Substitutions in a minibinder against human histone acetyltransferase KAT6B

KAT6B target: GSHMDPIPICSFCLGTKESNREKKPEELLSCADCGSSGHPSCLKFCPELTTNVKALRWQCIECKTCSACRVQGRNADNMLFCDSCDRGFHMECCDPPLSRMPKGMWICQVCRPKKK

Starting binder: QEQEQEQQQEIRQILEELAQEMAEAFLEEVEELEEELEENGNYNRNMLYKQFREYLKEKRMLQKLIRAAQ

Computed backbone of the complex, before any changes:
């Protein structure tokens, strides 16, 4: 059958909501498109990102499309994910465009405060 | 015939155990890379996602083998 419902196993550690990598309970985040799930700790999400993602329609790394050009494109490894909302942007689709992976936390143009 | 069903169940169990071992090896590899990046002051979780994508490709291949053994 098709798997549109949340899968109750983390894609990365294969644990459930009862047992993350540290053998502690941790609720799963589930992809809105394919149902694939992951513990926030396995996804390397900080707590703020986890909270924000729970309030959004989250897509996993395999389903996510670039928020600017709206496709995954042939260079999916060139996509960055925002540390505030987890939206994906190809590096060349960032504002300003990026030629190198950022050092440290990266916040996308949608989440950055606008200045006048 | 009954032995064939037992052999298929054993193959599935071996493949599922391999999946668990792959997951543990992947998580250890990511943890080591994360530590290296933090020591160099270059940590960005996006630097880990090539490993995530490669692991998910390997996981999908193994899932196909498990389904083929049913």
């Amino acid at each position: 059958g098709s798997h549109m419902d949340p899968i109750p196993i983390c894609s990365f550690c294969l644990g459930t909501k009862e047992s993350n990598r540290e053998k502690k309970p941790e609720e799963l985040l589930s992809c809105a498109d394919c149902g694939s799930s992951g513990h926030p700790s396995c996804l390397k999400f900080c707590p703020e990102l986890t909270t924000n993602v729970k309030a959004l329609r989250w897509q996993c790394i395999e389903c996510k499309t670039c928020s600017a050009c709206r496709v995954q494109g042939r260079n999916a490894d060139n996509m960055l994910f925002c540390d505030s909302c987890d939206r994906g942007f190809h590096m060349e689709c960032c504002d300003p465009p990026l030629s190198r992976m950022p050092k440290g936390m990266w916040i996308c143009q949608v989440c950055r405060p606008k200045k006048k | 015939q009954e032995q064939e069903q037992e052999q298929q169940q054993e193959i599935r169990q071996i493949l599922e155990e391999l999946a668990q071992e792959m997951a543990e090896a992947f998580l250890e590899e990511v943890e080591e890379l994360e530590e290296e990046l933090e020591e160099n002051g270059n940590y960005n979780r996006n630097m880990l996602y090539k490993q995530f994508r490669e692991y998910l490709k390997e996981k999908r291949m193994l899932q196909k083998l498990i389904r083929a053994a049913q």

All structures and outcomes described here were predicted by computation, and none was measured.

1. The binder received N44P+Y49V+R53H+Y55I. N44 had hydrogen-bonded to target P102 and G104, Y49 had touched target I61 and F81, R53 had paired with target D77, and Y55 had met target S11 and F12. Predicted affinity was far lower. No reliable binding position emerged, so no single substitution could be blamed.

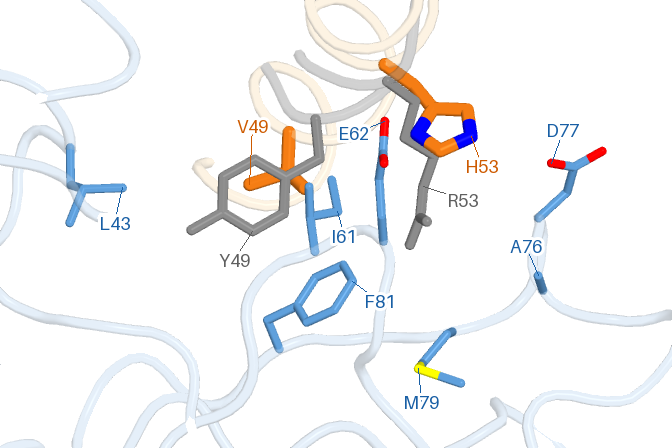
R53H and Y49V near target I61, D77 and F81, with old side chains gray, new ones orange and target residues blue. Dashes in these pictures mark polar contacts in a single prediction; some don't hold up in repeat predictions, and the text doesn't count them.

2. E28K+E34D+N44Q+F52Q altered N44, E28 at the edge of target R21, E34's salt bridge to target K44, and F52's packing against target F12 and C42. The variant was a much poorer predicted binder. D34 lost the bridge, Q44 disengaged and Q52 kept only target F12, losses that probably added up.

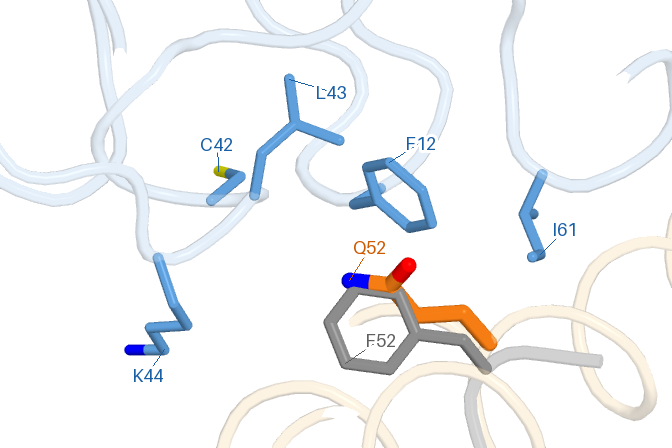
F52Q beside target F12 and C42.

3. In A19L+L27S+K59R, A19 had grazed target L14, L27 had lain against target F12, C13 and R21, and K59 had touched target S11. Predicted affinity was essentially unchanged, and the starting binder remained the current lead. S27 kept only target R21, but L19 packed against target L14 and R59 hydrogen-bonded to the target S11 backbone, perhaps compensating.

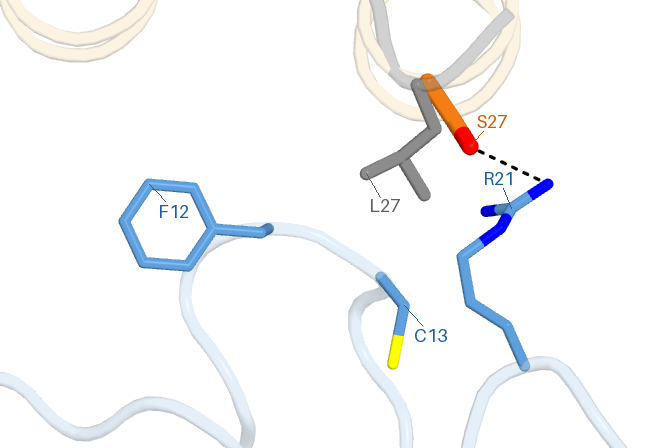
L27S beside target F12, C13 and R21.

4. Q20M+R45N+L48A+K59F replaced R45, which had bonded to the backbone of target F81 and C82 and formed salt bridges with target D83 and D86. Q20, L48 and K59 had touched target L14, K44 and S11, respectively. Predicted affinity fell sharply. The binder could not be placed reliably, plausibly because short, neutral asparagine cannot reproduce arginine's network.

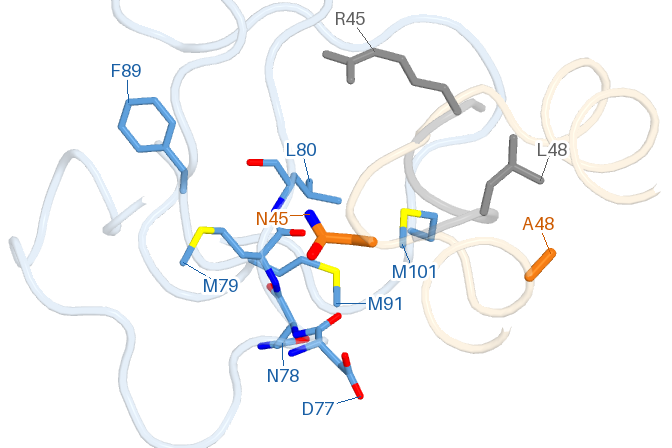
R45N and L48A, overlaid on the earlier pose, near target D77, M79 and L80.

5. Next came N46A+F52M+L62I. N46 had touched target L80, F81 and M101, F52 had met target F12 and C42, and L62 had no lasting partner. This was a far poorer predicted binder. Its placement was too uncertain for contacts to explain why.

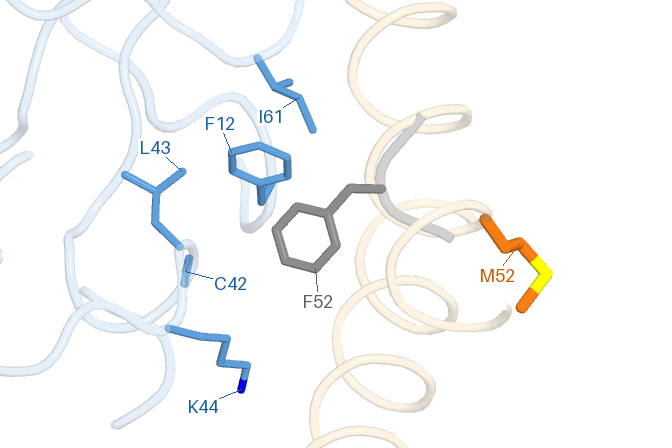
F52M, overlaid on the earlier pose, near target F12 and C42.

6. N46I+Y49W+R53E changed residues facing target F81, I61 and D77. Predicted affinity was much lower. No dependable complex formed, though glutamate in place of R53 may have repelled its former partner, target D77.

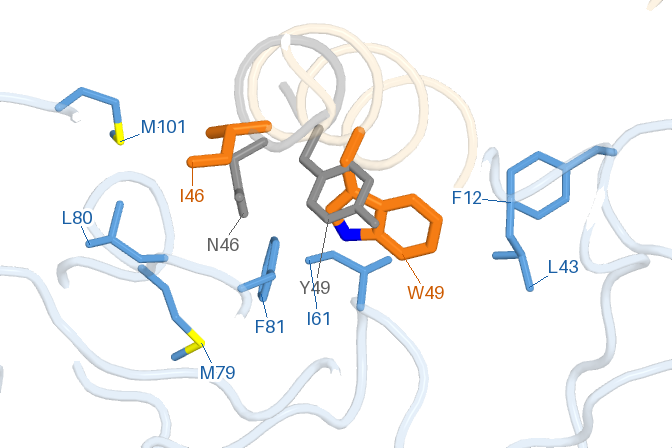
Y49W and N46I near target I61, F81 and M101.

7. Q20E+A23I+E28K+N44L replaced Q20 and A23 on target L14, E28 near target R21, and N44 on target G104. A much poorer predicted binder resulted. Of the new residues only I23 stayed in contact. Leucine's lack of side-chain hydrogen bonding may have loosened the loop.

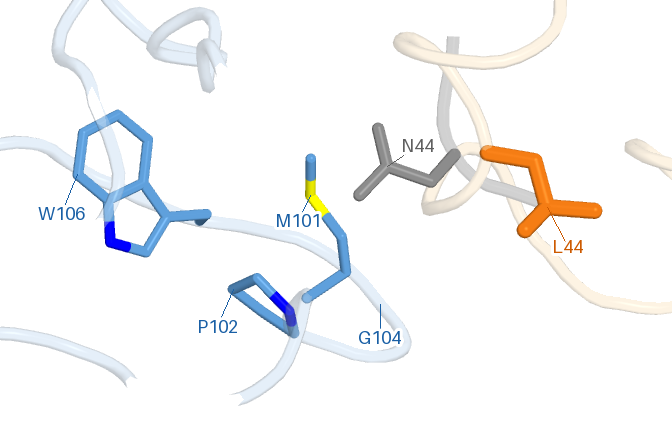
N44L near target P102 and G104.

8. In E31W+Y49L+L56R+K59D, E31 had paired with target R21, while the others had touched target I61, F81, F12, E62 and S11. Predicted affinity dropped steeply. R56 gained a salt bridge to target E62, but W31 could form none, L49 lost target I61 and D59 disengaged. Reduced packing around target F12 probably contributed too.

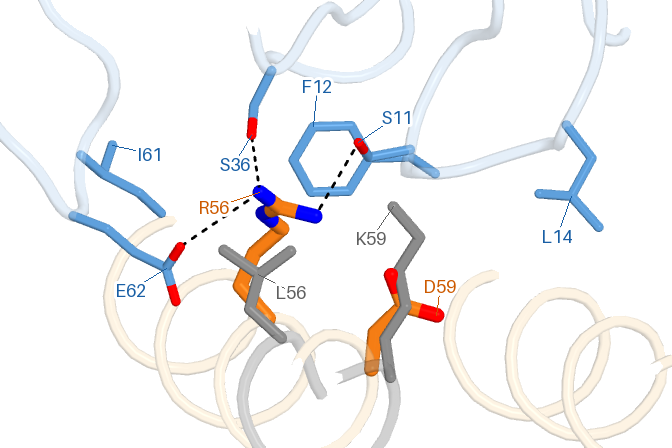
L56R and K59D near target S11, F12 and E62.

9. F26W+E34Q+F52Y+L56F enlarged F26, F52 and L56, all neighbors of target F12, and neutralized the partner of target K44. The variant was a far poorer predicted binder. W26 lost contact, Y52 shifted to target I61, and the salt bridge vanished. Larger rings may have fitted badly around target F12.

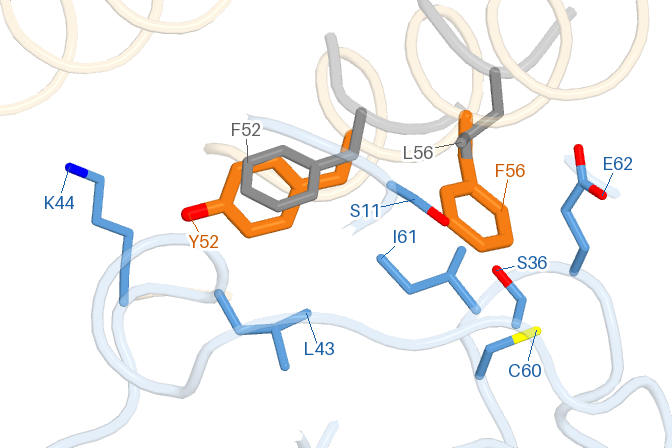
L56F and F52Y near target S11, I61 and E62.

10. R45I+N46L+R53W exchanged polar residues that had bonded to the target backbone at F81, C82 and A76 for hydrophobic ones. Predicted affinity was far lower. No trustworthy arrangement appeared, possibly because target D77, D83 and D86 had lost their arginine partners.

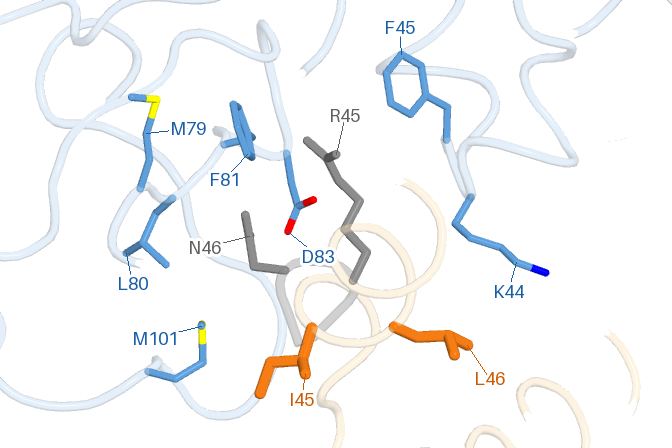
R45I and N46L, overlaid on the earlier pose, near target F81 and D83.

11. Q20S+Y55V+L56T shortened side chains that had touched target L14, S11, F12 and E62. This made a much poorer predicted binder. S20 only brushed target L14, and V55 and T56 held no contacts, suggesting that they were too short to reach.

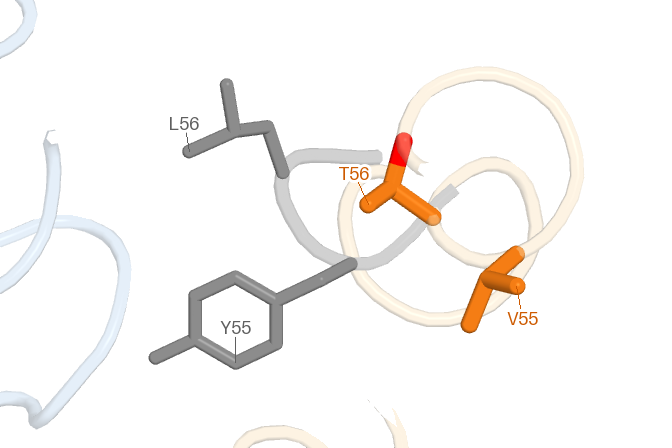
L56T and Y55V, with the old binder overlaid on the new pose and no target residue close enough to draw.

12. In N42E+F52H+K59Y, N42 had skimmed target K103 and G104, F52 had touched target F12 and C42, and K59 had met target S11. Predicted affinity was higher, and this variant became the current lead. H52 retained target F12 and hydrogen-bonded to the target C42 backbone, Y59 reached target S11 and L14, and E42 made no lasting contact. Binder R60 also gained a hydrogen bond to target S36. Rings combining packing with polar character probably suited this surface, although no substitution was tested alone.

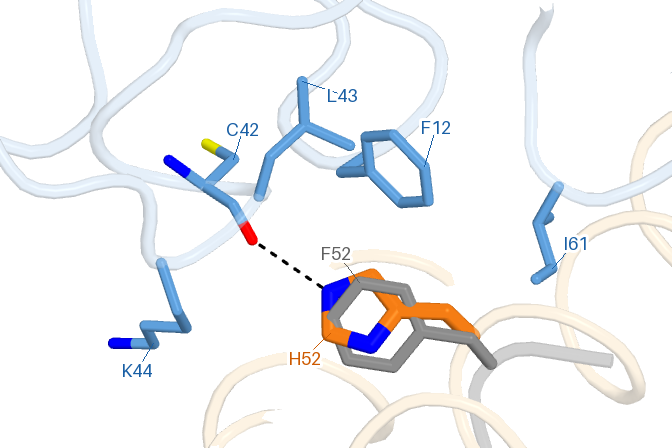
F52H beside target F12 and C42.

13. L27V+Y55F+K57I+R60N was made on the new current lead. L27 and Y55 had touched target F12, Y55 had bonded to the target S11 backbone, K57 had grazed target E62, and R60 had paired with it. Predicted affinity was much lower. V27 receded, F55 disengaged, and N60 hydrogen-bonded to target S11 and E62 without a salt bridge. The missing hydroxyl and charge may both have mattered.

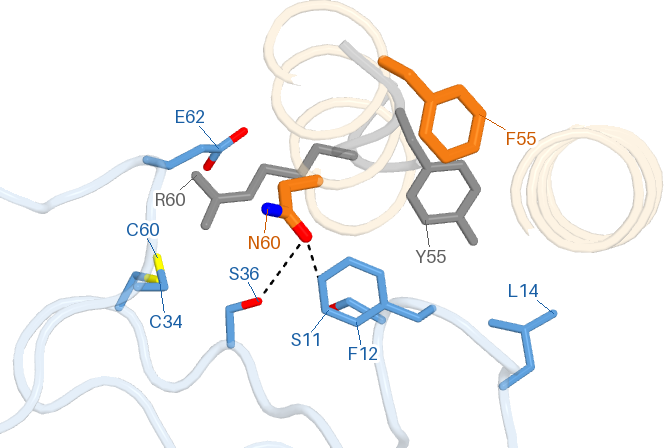
R60N and Y55F near target S11, F12 and E62.

14. F26N+K50R+R53M+Y59N replaced F26 on target F12, K50 near target D77, R53 paired with that aspartate, and Y59 on target S11 and L14. It was a far poorer predicted binder than the current lead. R50 bonded to the target D77 backbone, apparently too little to offset the lost salt bridge and aromatic packing.

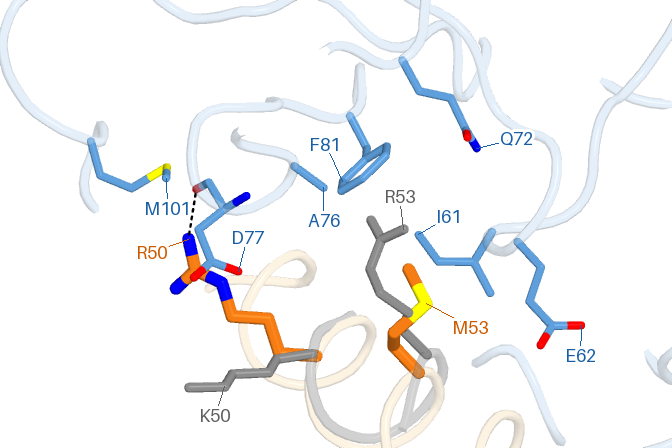
R53M and K50R near target I61 and D77.

15. In L27H+N44Q+N46A+L62I, L27 had touched target F12, C13 and R21, N44 and N46 had bonded to the target backbone, and L62 had lacked a steady partner. This better predicted binder became the current lead. H27 hydrogen-bonded to the target F12 backbone and reached target C42. Q44 bonded to target G104, as did binder Y43, while A46 packed against target F81 and M101. The new bonds may have outweighed those lost. N44Q had appeared in variant 2, and N46A+L62I in variant 5, so their effects likely depended on accompanying changes.

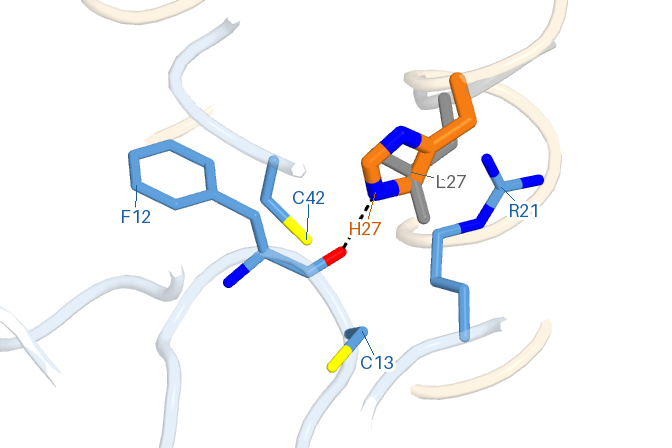
L27H beside target F12, R21 and C42.

16. V30Y+Q44Y+A46F+K57Y put aromatic rings where V30 had touched target K44, Q44 and A46 had met target M101, and K57 had grazed target E62. Predicted affinity was far lower than the current lead's. No reliable placement emerged, perhaps because the rings crowded the interface.

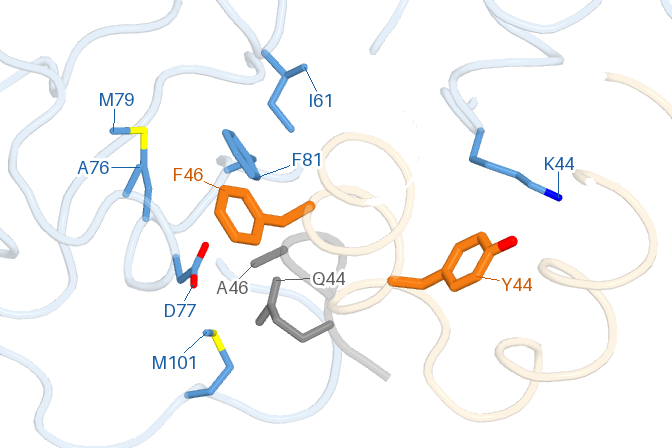
A46F and Q44Y near target F81 and M101.

The best predicted binder overall was variant 15, which carried L27H+N42E+N44Q+N46A+F52H+K59Y+L62I relative to the start.

Final binder: QEQEQEQQQEIRQILEELAQEMAEAFHEEVEELEEELEENGEYQRAMLYKQHREYLKEYRMIQKLIRAAQ

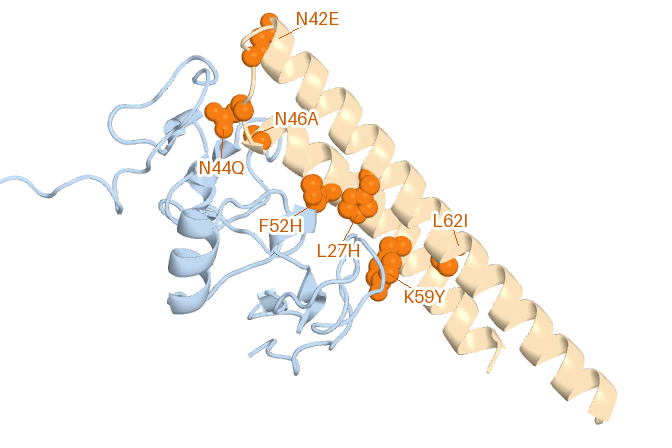
The final complex, with the target pale blue, the binder pale orange and side chains changed from the start as orange spheres.

The predictions favored surrounding target F12 with binder F26, Y55 and L56, plus histidines at 27 and 52 that both packed and hydrogen-bonded to the target backbone. Tyrosine suited position 49, against target I61 and F81, and position 59, against target S11 and L14. Glutamine at 44 and a small residue at 46 fitted beside target M101 in the final combination. The predictions also favored complementary charges: binder R45 with target D83 and D86, R53 with target D77, R60 with target E62, E31 with target R21, and E34 with target K44. Although every variant combined substitutions, the results argued against removing these charges, shortening residues 55 and 56, or placing bulky hydrophobic side chains at 44 and 46.